Design review of a nanobody against a Flavobacteriaceae CAP domain-containing protein

The starting design was a 122-residue nanobody (VHH) that sat against its target using all three CDR loops and part of its framework. The target was a CAP domain-containing protein from Flavobacteriaceae, possibly just one domain of it. Nothing here was measured: every structure and every effect on binding is a computed prediction.

Target sequence: MIKSQTYSHTEYMIKTNDVSHTNFPERKNFLNERAGAKKVSENLAFGYSSAESVVNGWINSDSHRGAIEGDYTHFEVSAEQEANGYWYFTNIFVKK

Starting nanobody sequence: QVQLVESGGGLVQAGASLRLSCAASGSIDYDGLSVMGWYRQAPGKQRELVAAIPSEGDIPNYADSVKGRFTISRDRAKNMVYLQMNSLKPEDTAVYYCNFVRHKGKTRTDSWGQGTQVTVSS

A model of the two together, with the target as the first chain:
């Protein structure tokens, strides 16, 4: 459930050049209703040279530490490469 | 708009080092999400991203082919980005381009330099 939301939003950001939390209320409502999420948080990034570096950058970030301390139970990351080679990612945390 | 000018390319022997510089000028705005990157393009090949330093956190990252040999760094006060290239191989021969990408609102702005040639002889 979470993966479909991270995948779709990452594709949206690349396709439209809108790197933002646009439509996050809709993603949150979907996860509330379909996945039993009680609490949802979203992180975005771009500018990485590989999918591995995106994940490593996030693991070492303040956003990752804040998410661990934020009492979440599940998460998913989607990373996609745009035509010039930069990677973009969407990360969603949920507490069920 | 941002203008980018690369320098520091040249002909070197395998195993040598080079330091590339990228000078950024013009209406430079680091607000929002941005990245400085180094690309390279060898004859007959597609341009590839080899190193990047996103504005958020300034954490550098690299393509697998250059990890451990290349280091990207940035001096925000001077609007300079550098690529330190150590242990150069003939496979590193390419034109190296500096790139700046910024996302603000629904707009992406891309700026490219003219490129600097790096040639590594065996």
């Amino acid at each position: 459930m979470i993966k479909s939301q991270t995948y779709s939003h990452t594709e949206y950001m690349i396709k439209t050049n809108d790197v933002s939390h646009t439509n996050f209320p809709e993603r949150k409502n979907f996860l509330n209703e379909r996945a039993g999420a009680k609490k949802v948080s979203e992180n975005l990034a771009f500018g990485y040279s590989s999918a591995e570096s995106v994940v490593n950058g996030w693991i070492n970030s303040d956003s990752h530490r804040g998410a661990i301390e934020g009492d979440y139970t599940h998460f998913e990351v989607s990373a996609e490469q745009e035509a010039n080679g930069y990677w973009y990612f969407t990360n969603i945390f949920v507490k069920k | 708009q941002v203008q980018l000018v690369e320098s520091g390319g040249g002909l070197v022997q395998a195993g040598a080092s080079l330091r590339l510089s990228c000078a950024a000028s013009g209406s430079i705005d680091y607000d929002g999400l941005s990245v400085m990157g180094w690309y390279r393009q060898a004859p007959g090949k597609q341009r590839e991203l080899v190193a990047a330093i996103p504005s958020e956190g300034d954490i550098p990252n690299y393509a697998d082919s250059v990890k451990g040999r290349f280091t990207i760094s940035r001096d925000r006060a001077k609007n300079m980005v550098y690529l330190q290239m150590n242990s150069l191989k003939p496979e590193d021969t390419a034109v190296y381009y500096c790139n700046f990408v910024r996302h603000k609102g629904k707009t992406r702005t891309d700026s490219w330099g003219q490129g600097t040639q790096v040639t590594v002889s065996s």

Residues are numbered sequentially along each chain, without an antibody numbering scheme. The binder's Leu33 and Val35 (CDR1) and Val101 (CDR3) gathered around the target's strand residues Phe46 and Tyr86, and its Asn99 hydrogen-bonded to Tyr86. On one side, Asn61 of CDR2 hydrogen-bonded to target Ser49, while framework Lys67 paired with target Glu52. On the other, His103 and Arg108 of CDR3 reached target Asn17 and Tyr88. Each variant was made from the current lead, initially this design, and compared with it.

1. Pro54→Ile in CDR2, with Arg108→Gln and Asp110→Gln in CDR3, was predicted to weaken binding greatly and was dropped. Pro54 had rested on target Tyr48, and Asp110 had grazed target Asn84. Arg108 had lain against target Asn17, forming a salt bridge with Glu82 and a hydrogen bond with Tyr88. Neutral glutamine cannot make that salt bridge, but the variant had no reliable placement, and no single change could be blamed.

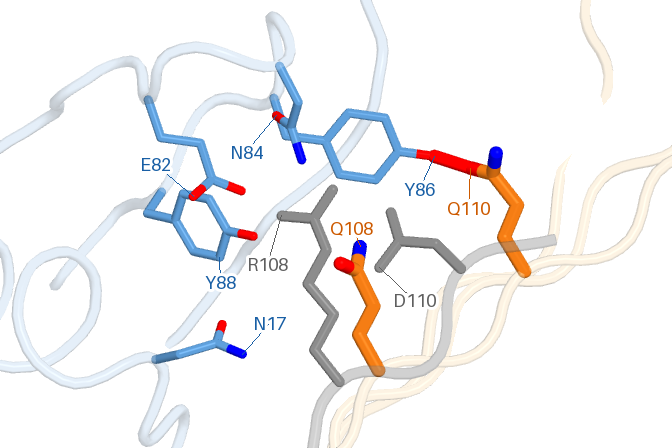
Arg108→Gln and Asp110→Gln near target Asn17, Glu82, Asn84 and Tyr88, with old side chains in gray, new ones in orange and target residues in blue. Only one of the repeated predictions is pictured each time, with dashes for its possible hydrogen bonds; the text goes by what most predictions agree on, which may be fewer bonds.

2. With Gly37→Lys at the end of CDR1, the modelled interaction got much weaker, and the lead stood. Gly37 had been in slight contact with target Tyr86. The variant could not be positioned with confidence, but a long, charged side chain probably had no room so close to that ring.

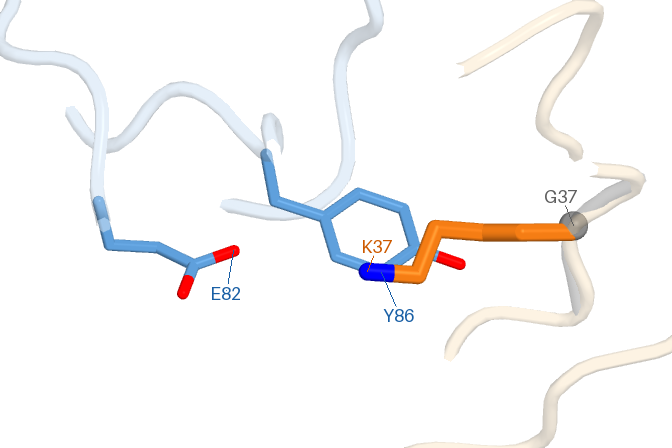
Gly37→Lys near target Glu82 and Tyr86, with the variant laid onto the earlier design's pose.

3. Leu33→Phe in CDR1, with Asn99→His and Arg108→Lys in CDR3, gave lower predicted affinity and was not kept. Phe33 extended leucine's contacts with target Val19 and Phe46 to Leu44 and Ala45. However, His99 lost the hydrogen bond to target Tyr86, and Lys108 kept the Glu82 salt bridge without reaching Asn17 or Tyr88. The binder's His103 also lost its bond to the Asn17 backbone. These polar losses may have outweighed the added packing.

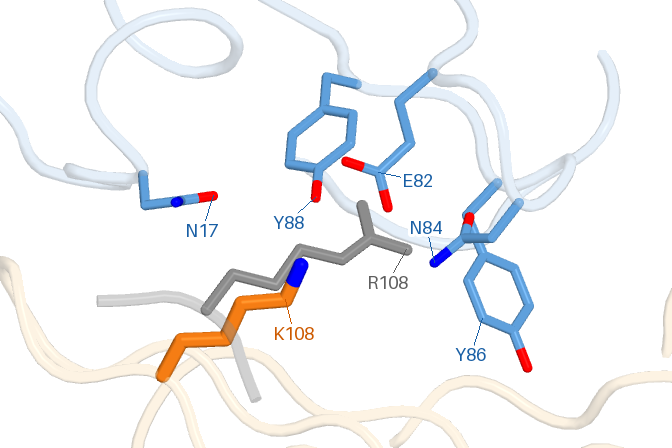
Arg108→Lys with target Asn17, Glu82, Asn84, Tyr86 and Tyr88.

4. Gly37→Tyr in CDR1, combined with Thr107→Pro and Arg108→Lys in CDR3, was predicted to be severely damaging and was discarded. Thr107 had only brushed target Asn17. No dependable pose emerged, so crowding near target Tyr86, a stiffened CDR3 and the loss of arginine's contacts all remained possible causes.

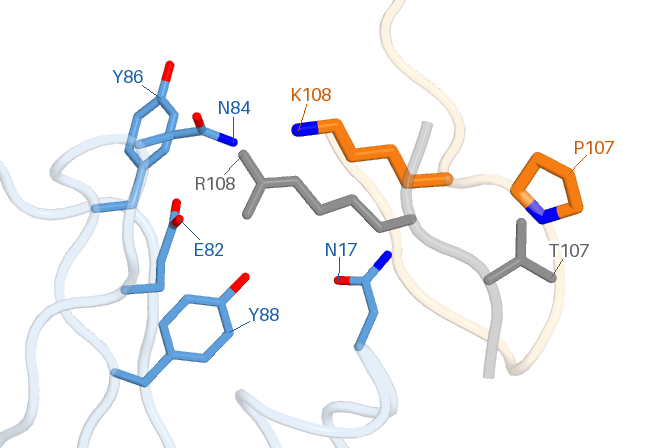
Arg108→Lys and Thr107→Pro near target Asn17, Glu82, Tyr86 and Tyr88.

5. The variant with Leu33→Thr and Val35→Ile in CDR1 and Asp110→His in CDR3 was expected to be a weaker binder, leaving the lead unchanged. Threonine offered less nonpolar surface for target Val19 and Phe46, while isoleucine added bulk where valine had met target Phe46, Gly47 and Tyr86. Either could have hurt, as could the histidine near target Asn84, but the variant's placement was too uncertain to tell.

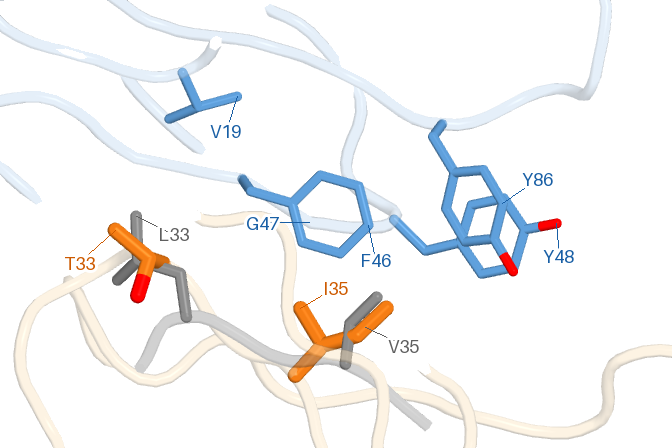
Val35→Ile and Leu33→Thr near target Val19, Phe46, Gly47 and Tyr86.

6. Predicted affinity was far lower with Asn61→Phe in CDR2 and Arg108→Asn in CDR3, and neither went forward. Asn61 had hydrogen-bonded to both the backbone and side chain of target Ser49, while touching Tyr48 and Ser53. A phenyl ring cannot supply those bonds, and asparagine at 108 is short and uncharged. Polar anchors on both flanks were probably lost, although no trustworthy pose showed this.

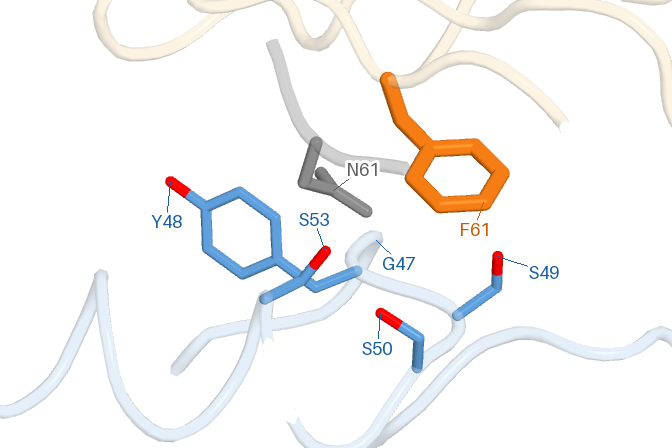
Asn61→Phe near target Gly47, Tyr48, Ser49, Ser50 and Ser53.

7. Ser34→Thr and Gly37→Thr in CDR1, with Asn61→His in CDR2, made the modelled interaction much weaker and were set aside. Ser34 had just touched target Phe46. Threonine at 37 added a branched side chain beside target Tyr86, and histidine, though polar, may not have matched asparagine's geometry at target Ser49. The binding arrangement was unresolved, and the effects could not be separated.

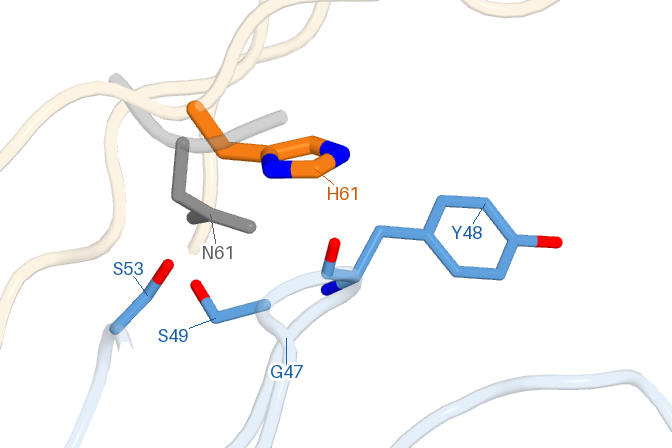
Asn61→His near target Gly47, Tyr48, Ser49 and Ser53.

8. Val35→Pro in CDR1 and Lys106→Asp in CDR3 were together predicted to be highly damaging, so the lead stayed. Proline may have distorted the backbone facing target Phe46 and Gly47. Lys106 had lain against target Asp18, where another aspartate could be repelled. Both explanations were inferences, since the variant did not settle into a credible pose.

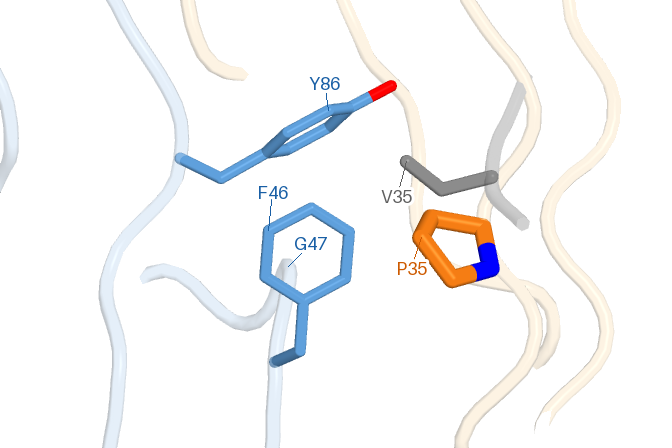
Val35→Pro near target Phe46, Gly47 and Tyr86.

9. Val35→Thr in CDR1 was predicted to strengthen binding, and this variant became the current lead. Threonine kept valine's contacts with target Phe46, Gly47 and Tyr86 and added a hydrogen bond to the Gly47 backbone. The binder's Gly37 and Asn61 also gained backbone hydrogen bonds to target Tyr86 and Ser49, respectively. Threonine has nearly the shape of valine, so it apparently satisfied a polar backbone group without disturbing the fit.

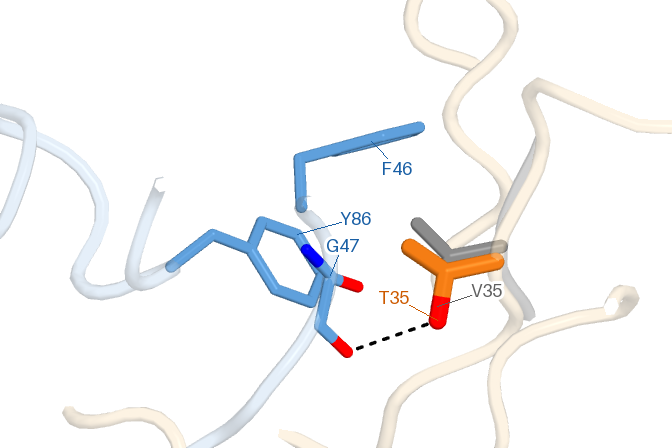
Val35→Thr with target Phe46, Gly47 and Tyr86.

10. Ile59→Val in CDR2 was predicted to be tolerated, with affinity about unchanged, and was not adopted. Isoleucine had skimmed target Gly57 and Asn60, and the shorter valine made no lasting contact. That edge of the interface evidently contributed little.

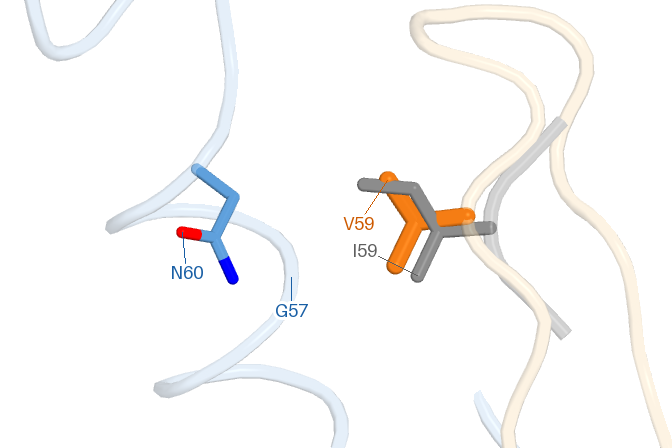
Ile59→Val near target Gly57 and Asn60.

11. With Ser34→Ala and Gly37→Phe in CDR1, the variant was expected to be a far weaker binder and was rejected. Ala34 grazed target Phe46 much as serine had. Phe37 lay against target Phe46, Gly47 and Tyr86, but its backbone no longer bonded to Tyr86. The binder's Thr35 also lost its Gly47 hydrogen bond and its packing against Gly47 and Tyr86. The new ring appeared to displace better contacts than it made.

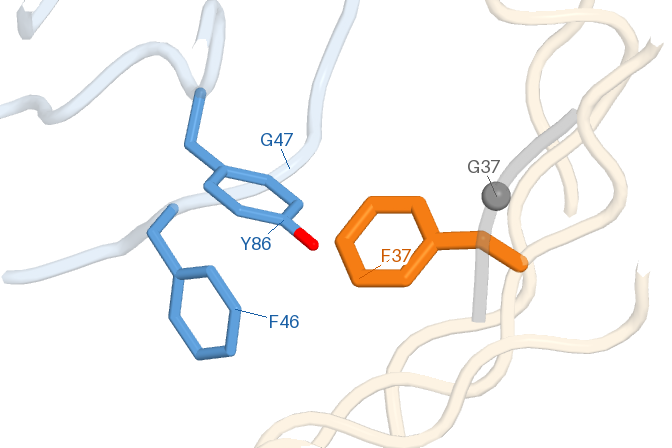
Gly37→Phe with target Phe46, Gly47 and Tyr86.

12. Ser34→Lys in CDR1, with Ala52→Gly and Ile59→Leu in CDR2, sharply lowered predicted affinity and was not carried forward. All three original residues had made only light contacts: Ser34 with target Phe46, Ala52 with Gly47, Ser49 and Tyr86, and Ile59 with Gly57 and Asn60. Those contacts did not explain so large a loss, and the variant's position on the target was uncertain.

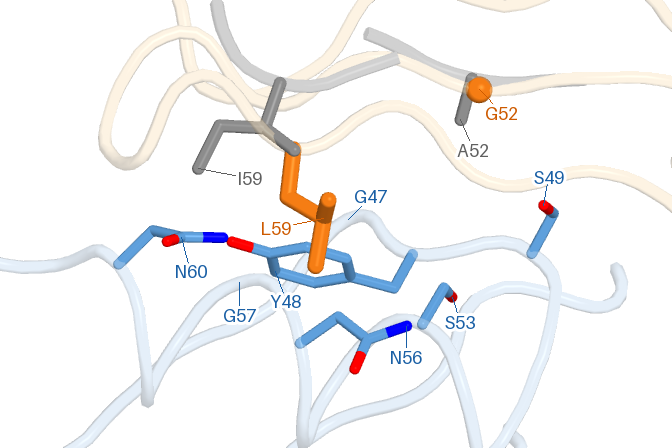
Ile59→Leu and Ala52→Gly near target Gly47, Tyr48, Ser49, Gly57 and Asn60, with the variant laid onto the earlier design's pose.

13. Ser34→Asn and Thr35→Val in CDR1, with Glu56→Pro in CDR2, left the modelled interaction about as strong as before, so the lead was retained. Asn34 still only brushed target Phe46. Returning to valine removed the bond to target Gly47, and the binder's Gly37 lost its bond to Tyr86. Unlike the glutamate, Pro56 engaged the target, touching Ser61 and His64 and bonding through its backbone to Tyr48. Gains and losses may have cancelled.

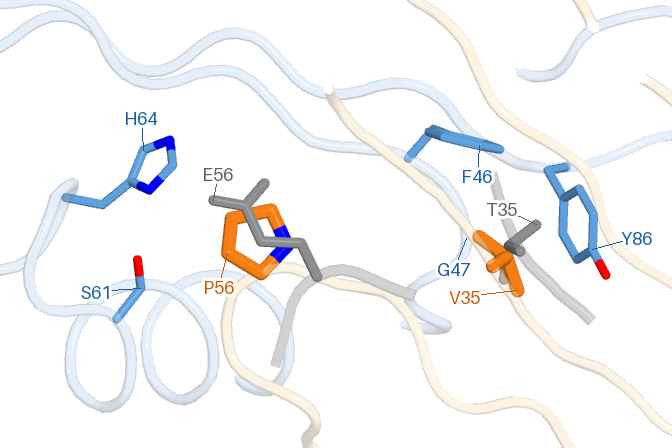
Thr35→Val and Glu56→Pro with target Phe46, Gly47, Ser61, His64 and Tyr86.

14. Leu33→Phe in CDR1 and Lys104→Arg in CDR3 were predicted to be advantageous, and both entered the current lead. Leu33 had by then been only lightly touching target Val19 and Phe46, whereas the larger ring packed against both and reached Leu44. Neither residue at 104 held a steady target contact. Better coverage of the hydrophobic patch was the likelier cause, though it was not isolated. Phe33 had also appeared in variant 3, suggesting that the loss there came from the CDR3 changes.

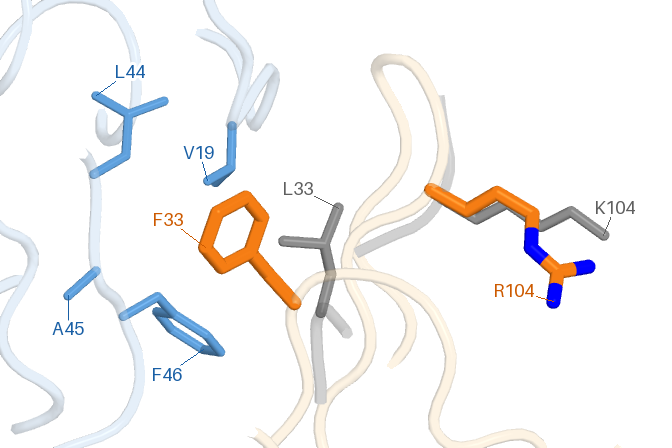
Leu33→Phe and Lys104→Arg, with target Val19, Leu44, Ala45 and Phe46.

15. Val101→His and Gly105→Arg, both in CDR3, were predicted to weaken binding drastically and were dropped. Val101 had sat against target Phe46 and Tyr86, and Gly105 had lain close to the target loop from Asn17 to Val19. A larger polar ring may have suited the aromatic patch poorly, or arginine may have crowded the loop. No reliable complex was available to decide.

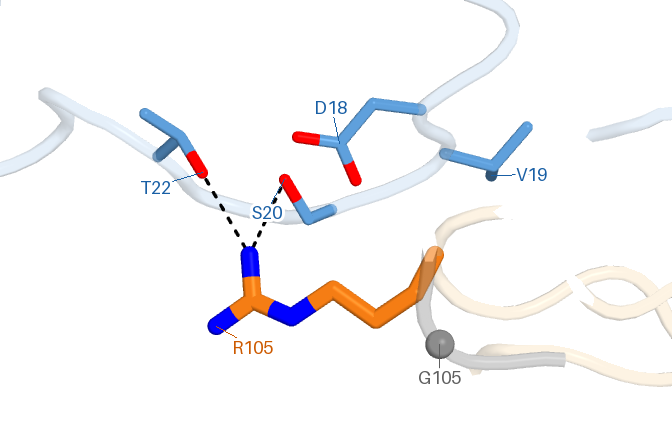
Gly105→Arg near target Asp18, Val19, Ser20 and Thr22.

16. Predicted affinity was higher with Asp31→Ser in CDR1, Ile59→Val in CDR2 and Thr107→Val in CDR3, and all three passed into the current lead. Position 31 stayed clear of the target, Val59 gave up a contact with target Gly57, and Val107 grazed target Asn17 as threonine had. In the framework, Gln46 and the Leu49 backbone gained hydrogen bonds to target Asn84, while Tyr39 traded its bond to Asn84 for contact with Gly85. The changed residues' own contacts did not explain the gain, and Ile59→Val alone had been neutral in an earlier lead.

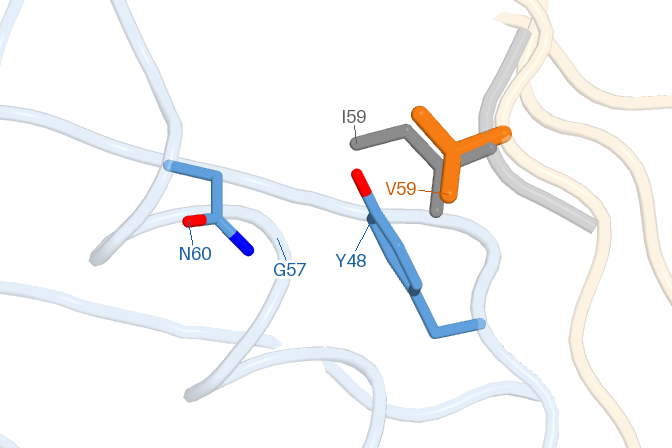
Ile59→Val near target Tyr48, Gly57 and Asn60.

17. Arg108→His in CDR3 made the modelled interaction far weaker, and the lead was kept. The variant had no well-defined pose. Histidine is shorter and mostly uncharged, so it probably could not reproduce arginine's combined contacts with target Asn17, Glu82 and Tyr88. As a lone change, it showed that this position mattered in its own right.

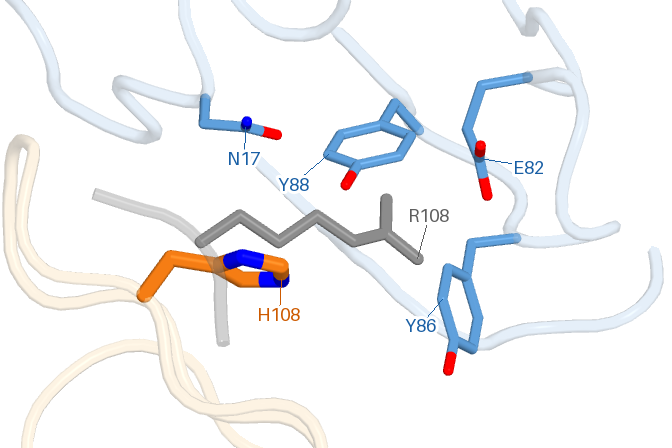
Arg108→His near target Asn17, Glu82, Tyr86 and Tyr88.

The best design overall was variant 16, carrying Asp31→Ser, Leu33→Phe, Val35→Thr, Ile59→Val, Lys104→Arg and Thr107→Val. It was expected to be a much stronger binder than the starting design, and its interface was modelled with confidence.

Final nanobody sequence: QVQLVESGGGLVQAGASLRLSCAASGSIDYSGFSTMGWYRQAPGKQRELVAAIPSEGDVPNYADSVKGRFTISRDRAKNMVYLQMNSLKPEDTAVYYCNFVRHRGKVRTDSWGQGTQVTVSS

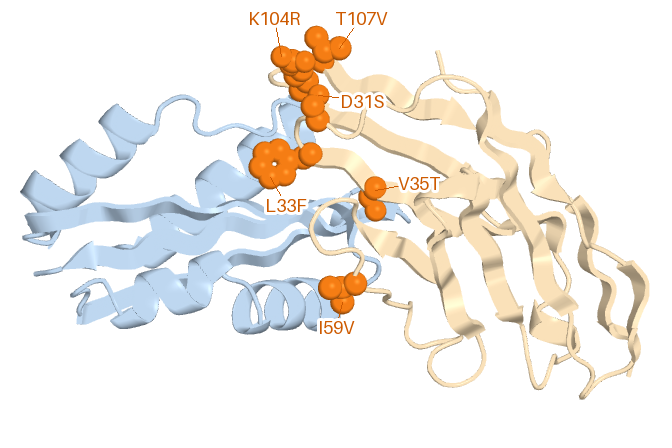
The whole final complex, with the target in pale blue, the binder in pale orange and side chains that differ from the start as orange spheres.

At the centre of the site, the predictions favored a close fit around target Phe46 and Tyr86. On the binder, that meant compact Val101, Asn99 bonded to Tyr86, a small hydroxyl-bearing Thr35 for the Gly47 backbone, and no side chain at 37. An aromatic residue at 33 appeared to suit the patch formed by target Val19, Leu44 and Phe46.

On the flanks, the favored designs kept precise polar partners: Asn61 for target Ser49, and the long, positively charged Arg108 for target Glu82 and Tyr88. His103 against target Asn17 and Tyr88, and Lys67 against target Glu52, also persisted, though neither was varied. Position 59 accepted a smaller side chain.

The predictions argued most clearly against adding a side chain at 37 or replacing Arg108, since every variant that did either was expected to bind more weakly. Rings at 61, proline at 35, an acidic residue at 106 and larger residues at 101 or 105 also appeared only in variants with lower predicted affinity, but always alongside other changes, so the case against each was less certain.